# Reading a Nanobody Interface on a Pentapeptide Repeat Protein

## The surface under the binder

The target is a pentapeptide repeat-containing protein from green algae (Chlorophyta), or possibly one domain of it. The nanobody covers a surface made almost entirely of loops. One stretch near the start of the target chain is greasy, with Phe, Ala, Leu and Pro. Beside it lie turns that carry Lys, Tyr, Arg, Asp and Gln, so the patch is part oily and part positively charged.

Target sequence: MKAPAPLSKGTSLLLGLAAAASTLTAPPAFAEARLPPIDRDPNRCERAYTGNTIGQANAVSDKILDLRQCNFTGKNLSGKVLSGALLKEATLPNSILRETVLTKAYAVGADFTGADMTNAVIDRVDFRKANLKDVIFANAVITGGQFEGANLEGALFDGALIGNEDAKRLCANPTLTKEGRADVGCRIK

Starting nanobody: QVQLVESGGGSVQAGGSLRLSCAASGSLSDDWIFGWFRQAPGKEREGVAALDSLHGLEYYANSVKGRFTVSLDNAKNTVYLQMNSLKPEDTALYYCAAGDSNFHIKVEAEEFPYWGQGTQVTVSA

Both chains are numbered sequentially from their first residue, not by an antibody scheme. The structures and binding effects described here, plausible as they may be, are computed predictions and not measurements.

In the starting model, the binder's CDR2 lay over the target's Phe30, Leu35, Lys104 and Tyr106, while its CDR3 reached toward Arg124 and Gln146. Each step below changed the parent sequence, meaning the best design so far.

## CDR2 and CDR3, from Tyr106 to Gln146

The first step combined H55Y + E58D + Y59Q, all in CDR2. His55 hydrogen-bonded to the backbone of the target's Gly84 and Lys104 and touched Leu86 and Tyr106. Glu58 paired backbone to backbone with Arg34, and Tyr59 lay against Phe30 and Ala33. With these mutations made together, binding to the target was predicted to be much poorer, and the parent sequence stayed as it was. The model found no reliable placement for the variant, so there were no new contacts to interpret and no way to divide the blame.

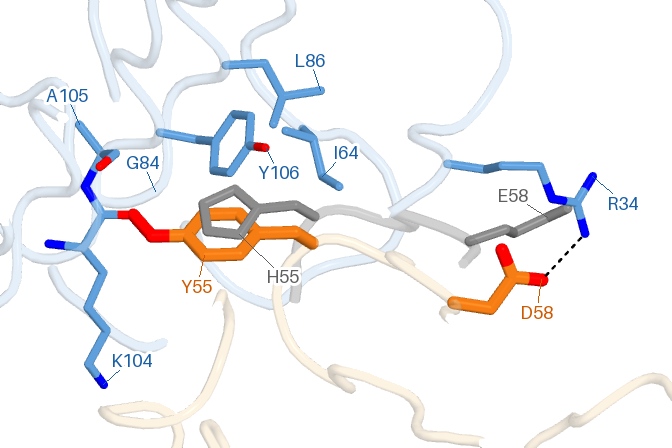
H55Y and E58D near the target's Arg34, Lys104 and Tyr106, with the old side chains in gray, the new ones in orange and the target in blue. Dashes in these pictures mark polar contacts in a single prediction; the text goes by what most predictions agree on, which may be fewer bonds.

The next step was L57I + F103P + V107I. Leu57 touched the target's Leu35 and Tyr106, Val107 met Phe30, and Phe103 had no steady partner. The trio was worth a look, because it was predicted to improve binding, and all three mutations were carried forward. Ile57 added Ala33 to its contacts, and Ile107 stayed on Phe30. Pro103 now met Arg124, Asp126 and Gln146, with a hydrogen bond from its own backbone to Gln146. The binder also shifted, which brought His104 against Arg169. The gain belongs to the set, though the new contacts at 103 were the most visible change.

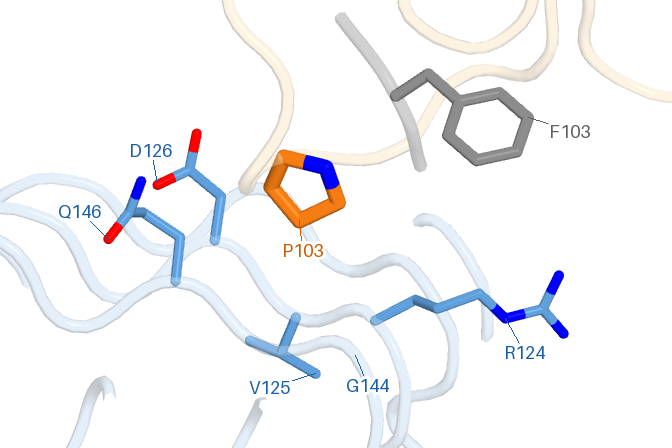
F103P beside the target's Arg124, Asp126 and Gln146, with the old binder laid onto the new pose.

## Around Lys104

L54I came next, on its own. Leu54, in CDR2, rested against the target's Lys104. All told, the L54I variant was predicted to bind the target more weakly, and Leu54 was kept. Ile54 only grazed Ile64 and Gly84, and the Lys104 contact was gone. Leu and Ile are equally greasy, so the difference probably lay in the shape of the side chain.

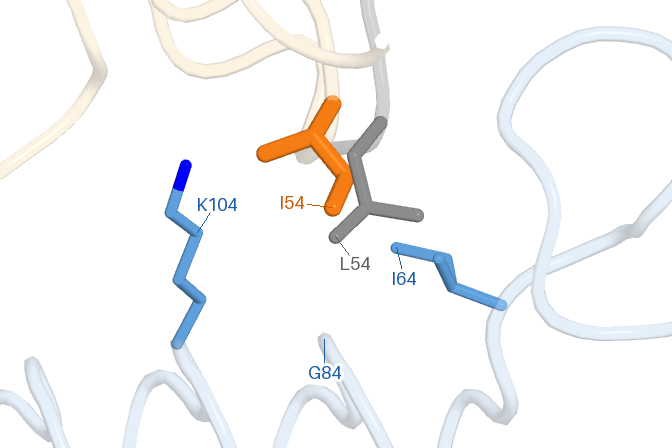
L54I near the target's Ile64, Gly84 and Lys104.

H55W + N102S returned to His55, which still bonded to the backbone of Gly84 and Lys104 and touched Leu86 and Tyr106. Asn102, in CDR3, just brushed Gly144. Looking at the pair, the predicted verdict was strongly unfavorable, and neither mutation was kept. Again the model gave no dependable pose. Trp is much bulkier than His, which may have been hard to accommodate, but the two mutations were not tested apart.

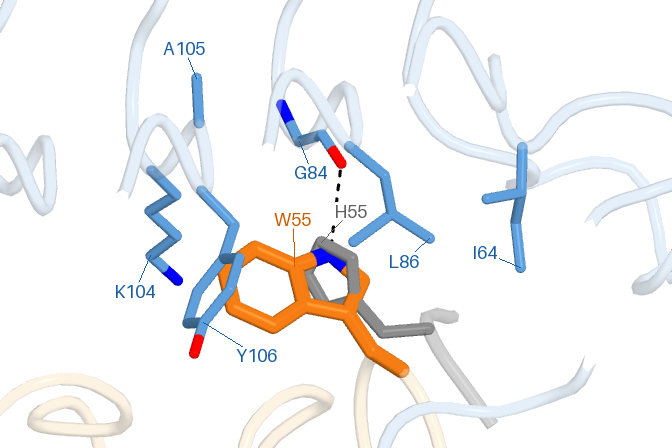
H55W near the target's Gly84, Leu86, Lys104 and Tyr106.

S101Y changed a single CDR3 residue. Ser101 made only slight contact with Lys104. With this mutation, binding to the target was predicted to be better, and Tyr101 joined the parent sequence. Tyr101 lay firmly against Lys104, and the neighboring His104 gained a hydrogen bond to the backbone of Gly145. The likely reason is size: a large aromatic ring offers a lysine side chain far more surface than a serine does.

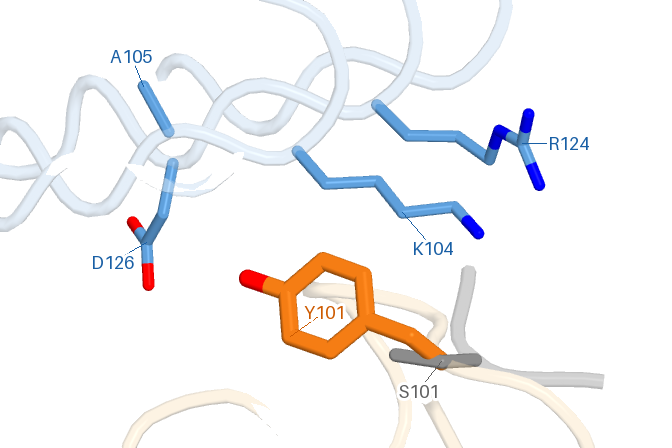
S101Y beside the target's Lys104, Ala105, Arg124 and Asp126.

## The end of CDR3 and the Phe30 stretch

A109P altered a residue near the end of CDR3. Ala109 had no steady contact with the target. As a single mutation it was worth a look, but it was not predicted to move binding noticeably, and the parent sequence kept Ala109. Pro109 touched nothing on the target either. Elsewhere, Asn62 gained a hydrogen bond to the backbone of Pro28 while Glu58 lost its packing against Arg34, a trade that fits a neutral result.

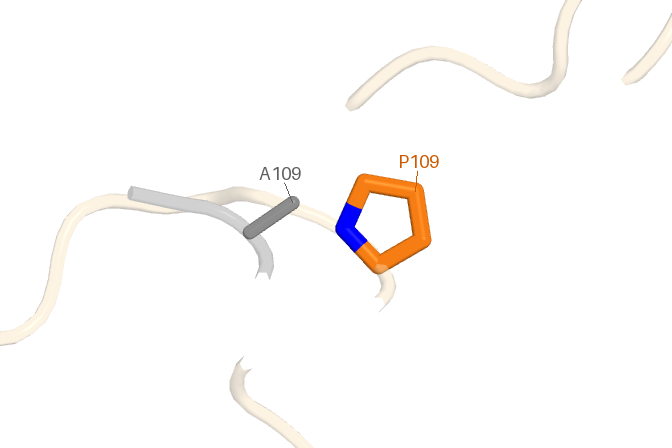
A109P, with no target residue close enough to be drawn.

Y59F + Y101M + K106R followed. Tyr59 touched the target's Ala33, Tyr101 covered Lys104, and Lys106 formed a salt bridge with Glu148. All told, this variant was predicted to bind the target more weakly, and it was set aside. Phe59 touched both Phe30 and Ala33, but Met101 and Arg106 had no steady partners, and His104 lost its contacts with Gly145 and Gln146. Those losses plausibly outweighed the small gain at 59, although the three mutations cannot be separated.

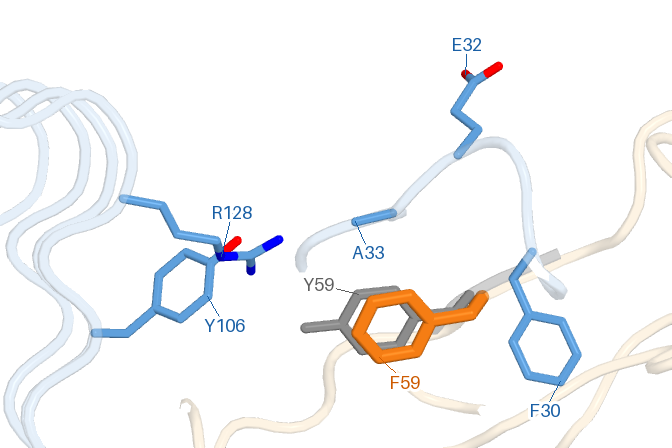
Y59F near the target's Phe30, Ala33 and Arg128.

A50F + I57V + Y59D worked along CDR2. Ala50 had no steady contact, Ile57 met Ala33, Leu35 and Tyr106, and Tyr59 touched Ala33. Looking at the trio, the predicted verdict was neutral, so the parent sequence did not change. Phe50 now reached Phe30, Val57 kept Leu35 and Tyr106 but not Ala33, and Asp59 met Phe30 and Ala33. The pose moved too, so gains and losses may simply have balanced.

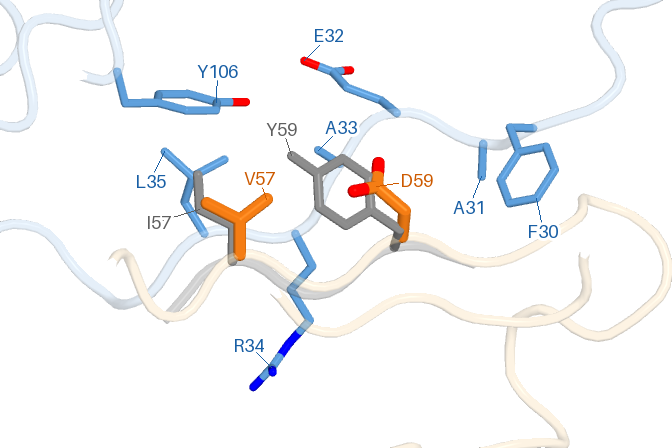
I57V and Y59D near the target's Phe30, Ala33, Leu35 and Tyr106.

## Lys104 again, and the neighboring CDR2 loop

Y101W + A109P paired a new ring at 101 with the proline already tried at 109. Tyr101 lay against Lys104, and Ala109 touched nothing. With both made, binding to the target was predicted to be better, and both were carried forward. Trp101 kept the Lys104 contact, and Pro109 was still without one. Because A109P alone had been neutral, the gain may owe more to the larger aromatic surface of Trp, but Y101W was never tested by itself.

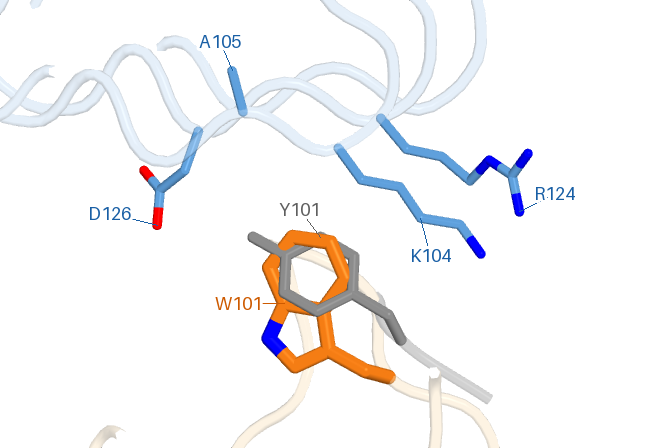
Y101W beside the target's Lys104, Ala105, Arg124 and Asp126.

G56K + Y59L came next. Gly56 only skimmed the target's Arg34 and Pro36, and Tyr59 lay against Phe30 and Ala33. The pair was worth a look, but it was predicted to leave binding about where it was, and the parent sequence stood. Lys56 settled on Pro36, and Leu59 held the same two contacts as Tyr59, which suggests that a greasy side chain can fill that spot without a ring.

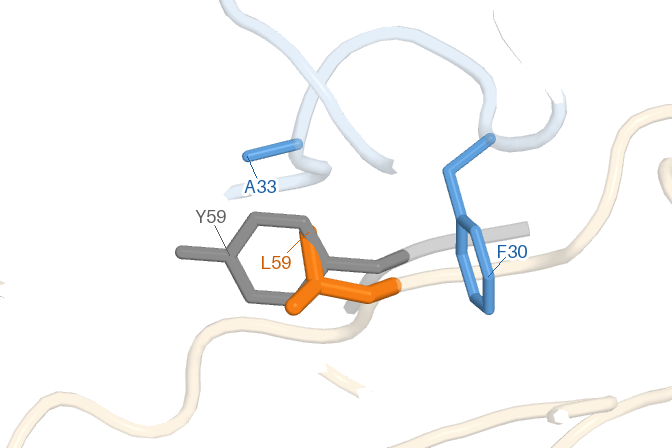
Y59L near the target's Phe30 and Ala33.

D31Q + L54K + I57Y spanned CDR1 and CDR2. Asp31 formed a salt bridge with Lys104, Leu54 packed beside that same lysine, and Ile57 touched Ala33, Leu35 and Tyr106. All told, the variant was predicted to bind the target far more weakly, and it was dropped. No trustworthy pose emerged. Removing a negative charge and adding a positive one near Lys104 is unfavorable on charge grounds, which may explain part of the drop.

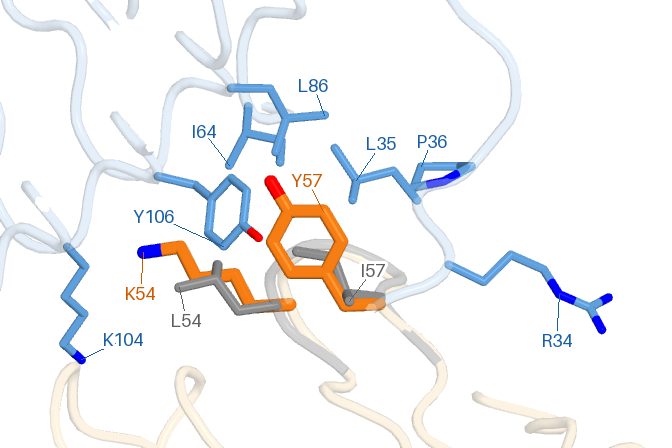
L54K and I57Y near the target's Leu35, Lys104 and Tyr106, with the variant laid onto the earlier design's pose.

W101D was a single mutation at the residue covering Lys104. Looking at W101D, the predicted verdict was strongly unfavorable, and Trp101 stayed. Asp101 hardly met Lys104, the pose moved, and His104 lost its hydrogen bonds to Gly145 and Gln146. An opposite charge might seem suited to a lysine, but here it apparently did not replace the broad surface of the ring.

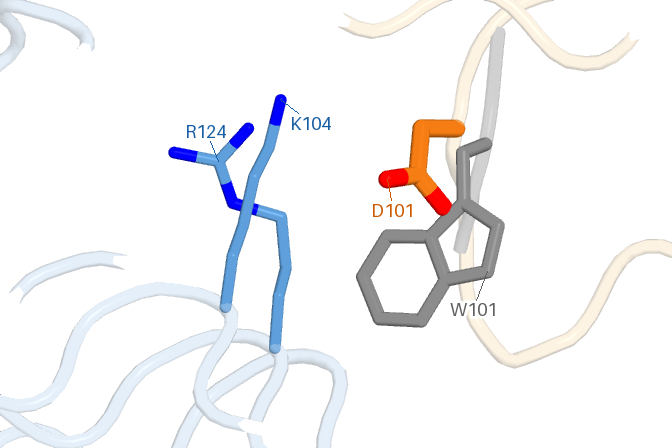
W101D near the target's Lys104 and Arg124.

## Between Phe30 and Arg128

G56P + I57V + I107F touched both loops. Gly56 skimmed Arg34 and Pro36, Ile57 met Ala33, Leu35 and Tyr106, and Ile107 sat on Phe30. With these three mutations, binding to the target was predicted to be much poorer, and none was kept. Pro56 gained Pro36 and Val57 kept all its contacts, but Phe107 slipped to a glancing touch on Ala29. Ala61 and Asn62 lost contacts as well. The bulk of Phe107 may have been at fault, though the trio does not prove it.

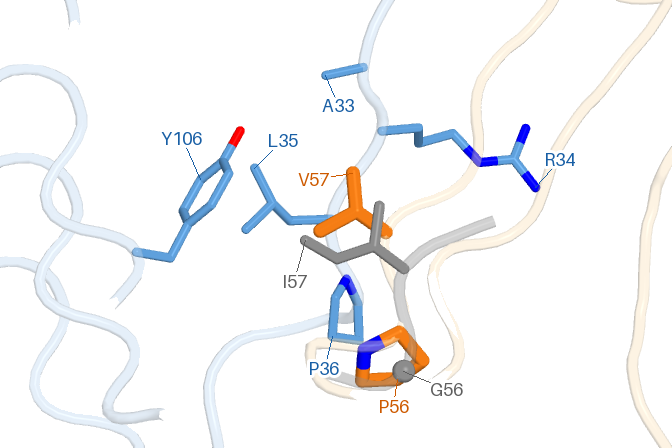
G56P and I57V near the target's Ala33, Leu35, Pro36 and Tyr106.

Y59R + W101R + I107Q brought in two positive charges. Tyr59 and Ile107 both touched Phe30, Tyr59 also met Ala33, and Trp101 covered Lys104. The set was worth a look for what it did to binding, which was predicted to be severely impaired, and the parent sequence was kept. Arg59 and Gln107 held their old contacts, but Arg59 sat close to Arg128. Arg101 left Lys104 and bonded to the backbone of Arg124. Adding positive charge to an already positive surface is the likeliest problem.

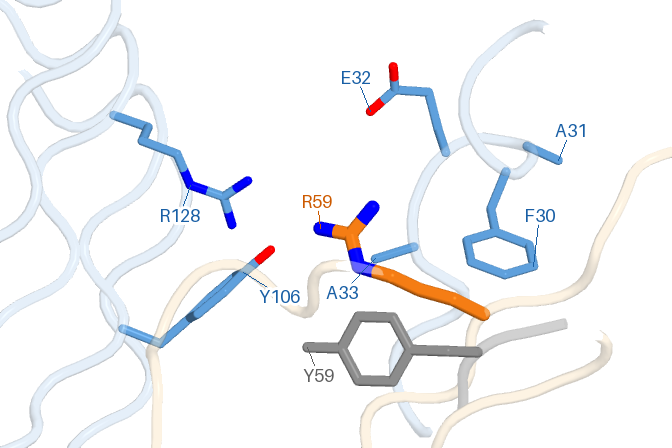
Y59R near the target's Phe30, Ala33 and Arg128.

## Beside Asp126 and Gln146

P103F put back the residue the starting design had carried. Pro103 touched the target's Arg124, Val125, Asp126 and Gln146. All told, the P103F variant was predicted to bind the target far more weakly, so Pro103 remained. Phe103 met the same four residues, but the pose shifted, His104 lost Arg169, and Asp31 lost its packing on Lys104. The larger side chain may have pushed its neighbors out of place.

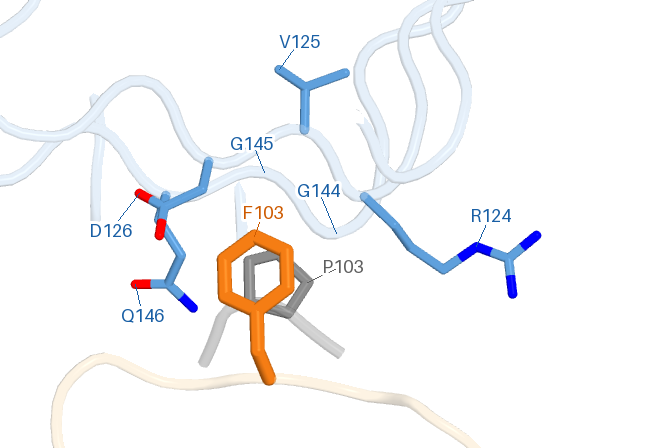
P103F near the target's Arg124, Val125, Asp126 and Gln146.

P103S + I107E changed Pro103, with those same four contacts, and Ile107, which sat on Phe30. Looking at the pair, the predicted verdict was unfavorable, and neither mutation was adopted. Ser103 kept only Asp126 and bonded to the backbone of Gly144, while Glu107 gained a salt bridge with Arg128. Several other contacts were gained or lost, but the new polar ones evidently did not make up for the lost packing.

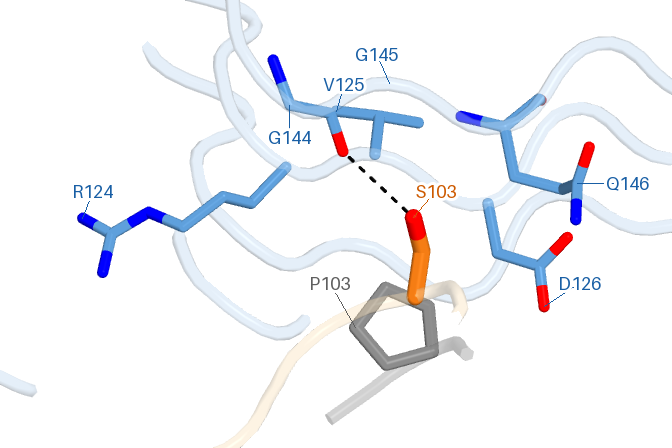
P103S near the target's Arg124, Asp126, Gly144 and Gln146.

## The design that came out ahead

The best design was the parent sequence set by Y101W + A109P. Relative to the start it carries L57I, S101W, F103P, V107I and A109P, and it is predicted to bind far better.

Final nanobody: QVQLVESGGGSVQAGGSLRLSCAASGSLSDDWIFGWFRQAPGKEREGVAALDSLHGIEYYANSVKGRFTVSLDNAKNTVYLQMNSLKPEDTALYYCAAGDWNPHIKIEPEEFPYWGQGTQVTVSA

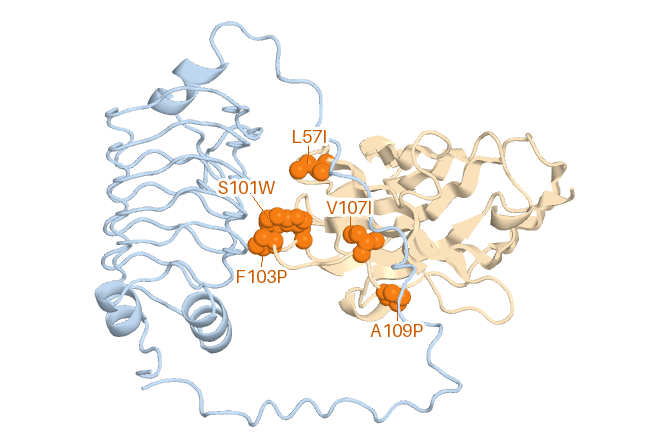
The whole final complex, with the target in pale blue, the binder in pale orange and the side chains that differ from the start as orange spheres.

## What this target wants from a binder

The predictions favor a broad aromatic residue at 101, over the target's Lys104. Tyr improved on Ser by itself, Trp did well alongside A109P, and Asp alone was strongly disfavored. Met and Arg appeared only in weaker combinations. Nearby, Leu54 is preferred to Ile, and Asp31 supplies a fitting negative charge. Extra positive charge in this area looks risky.

At 103, compact Pro is favored: Phe alone was much worse, and Ser came with a weaker pair. It sits next to His104, whose contacts with Gly144, Gly145, Gln146 and Arg169 seem worth protecting.

Against the greasy stretch from Phe30 to Leu35, medium-sized aliphatic residues suit 57 and 107. Val at 57 appeared in one neutral set, while Phe, Gln and Glu at 107 appeared only in losing ones. Position 59 looks more forgiving, since Leu and Asp both featured in neutral combinations. His55 is best left alone, as both larger aromatic replacements came in sets that fared badly, though neither was tested singly.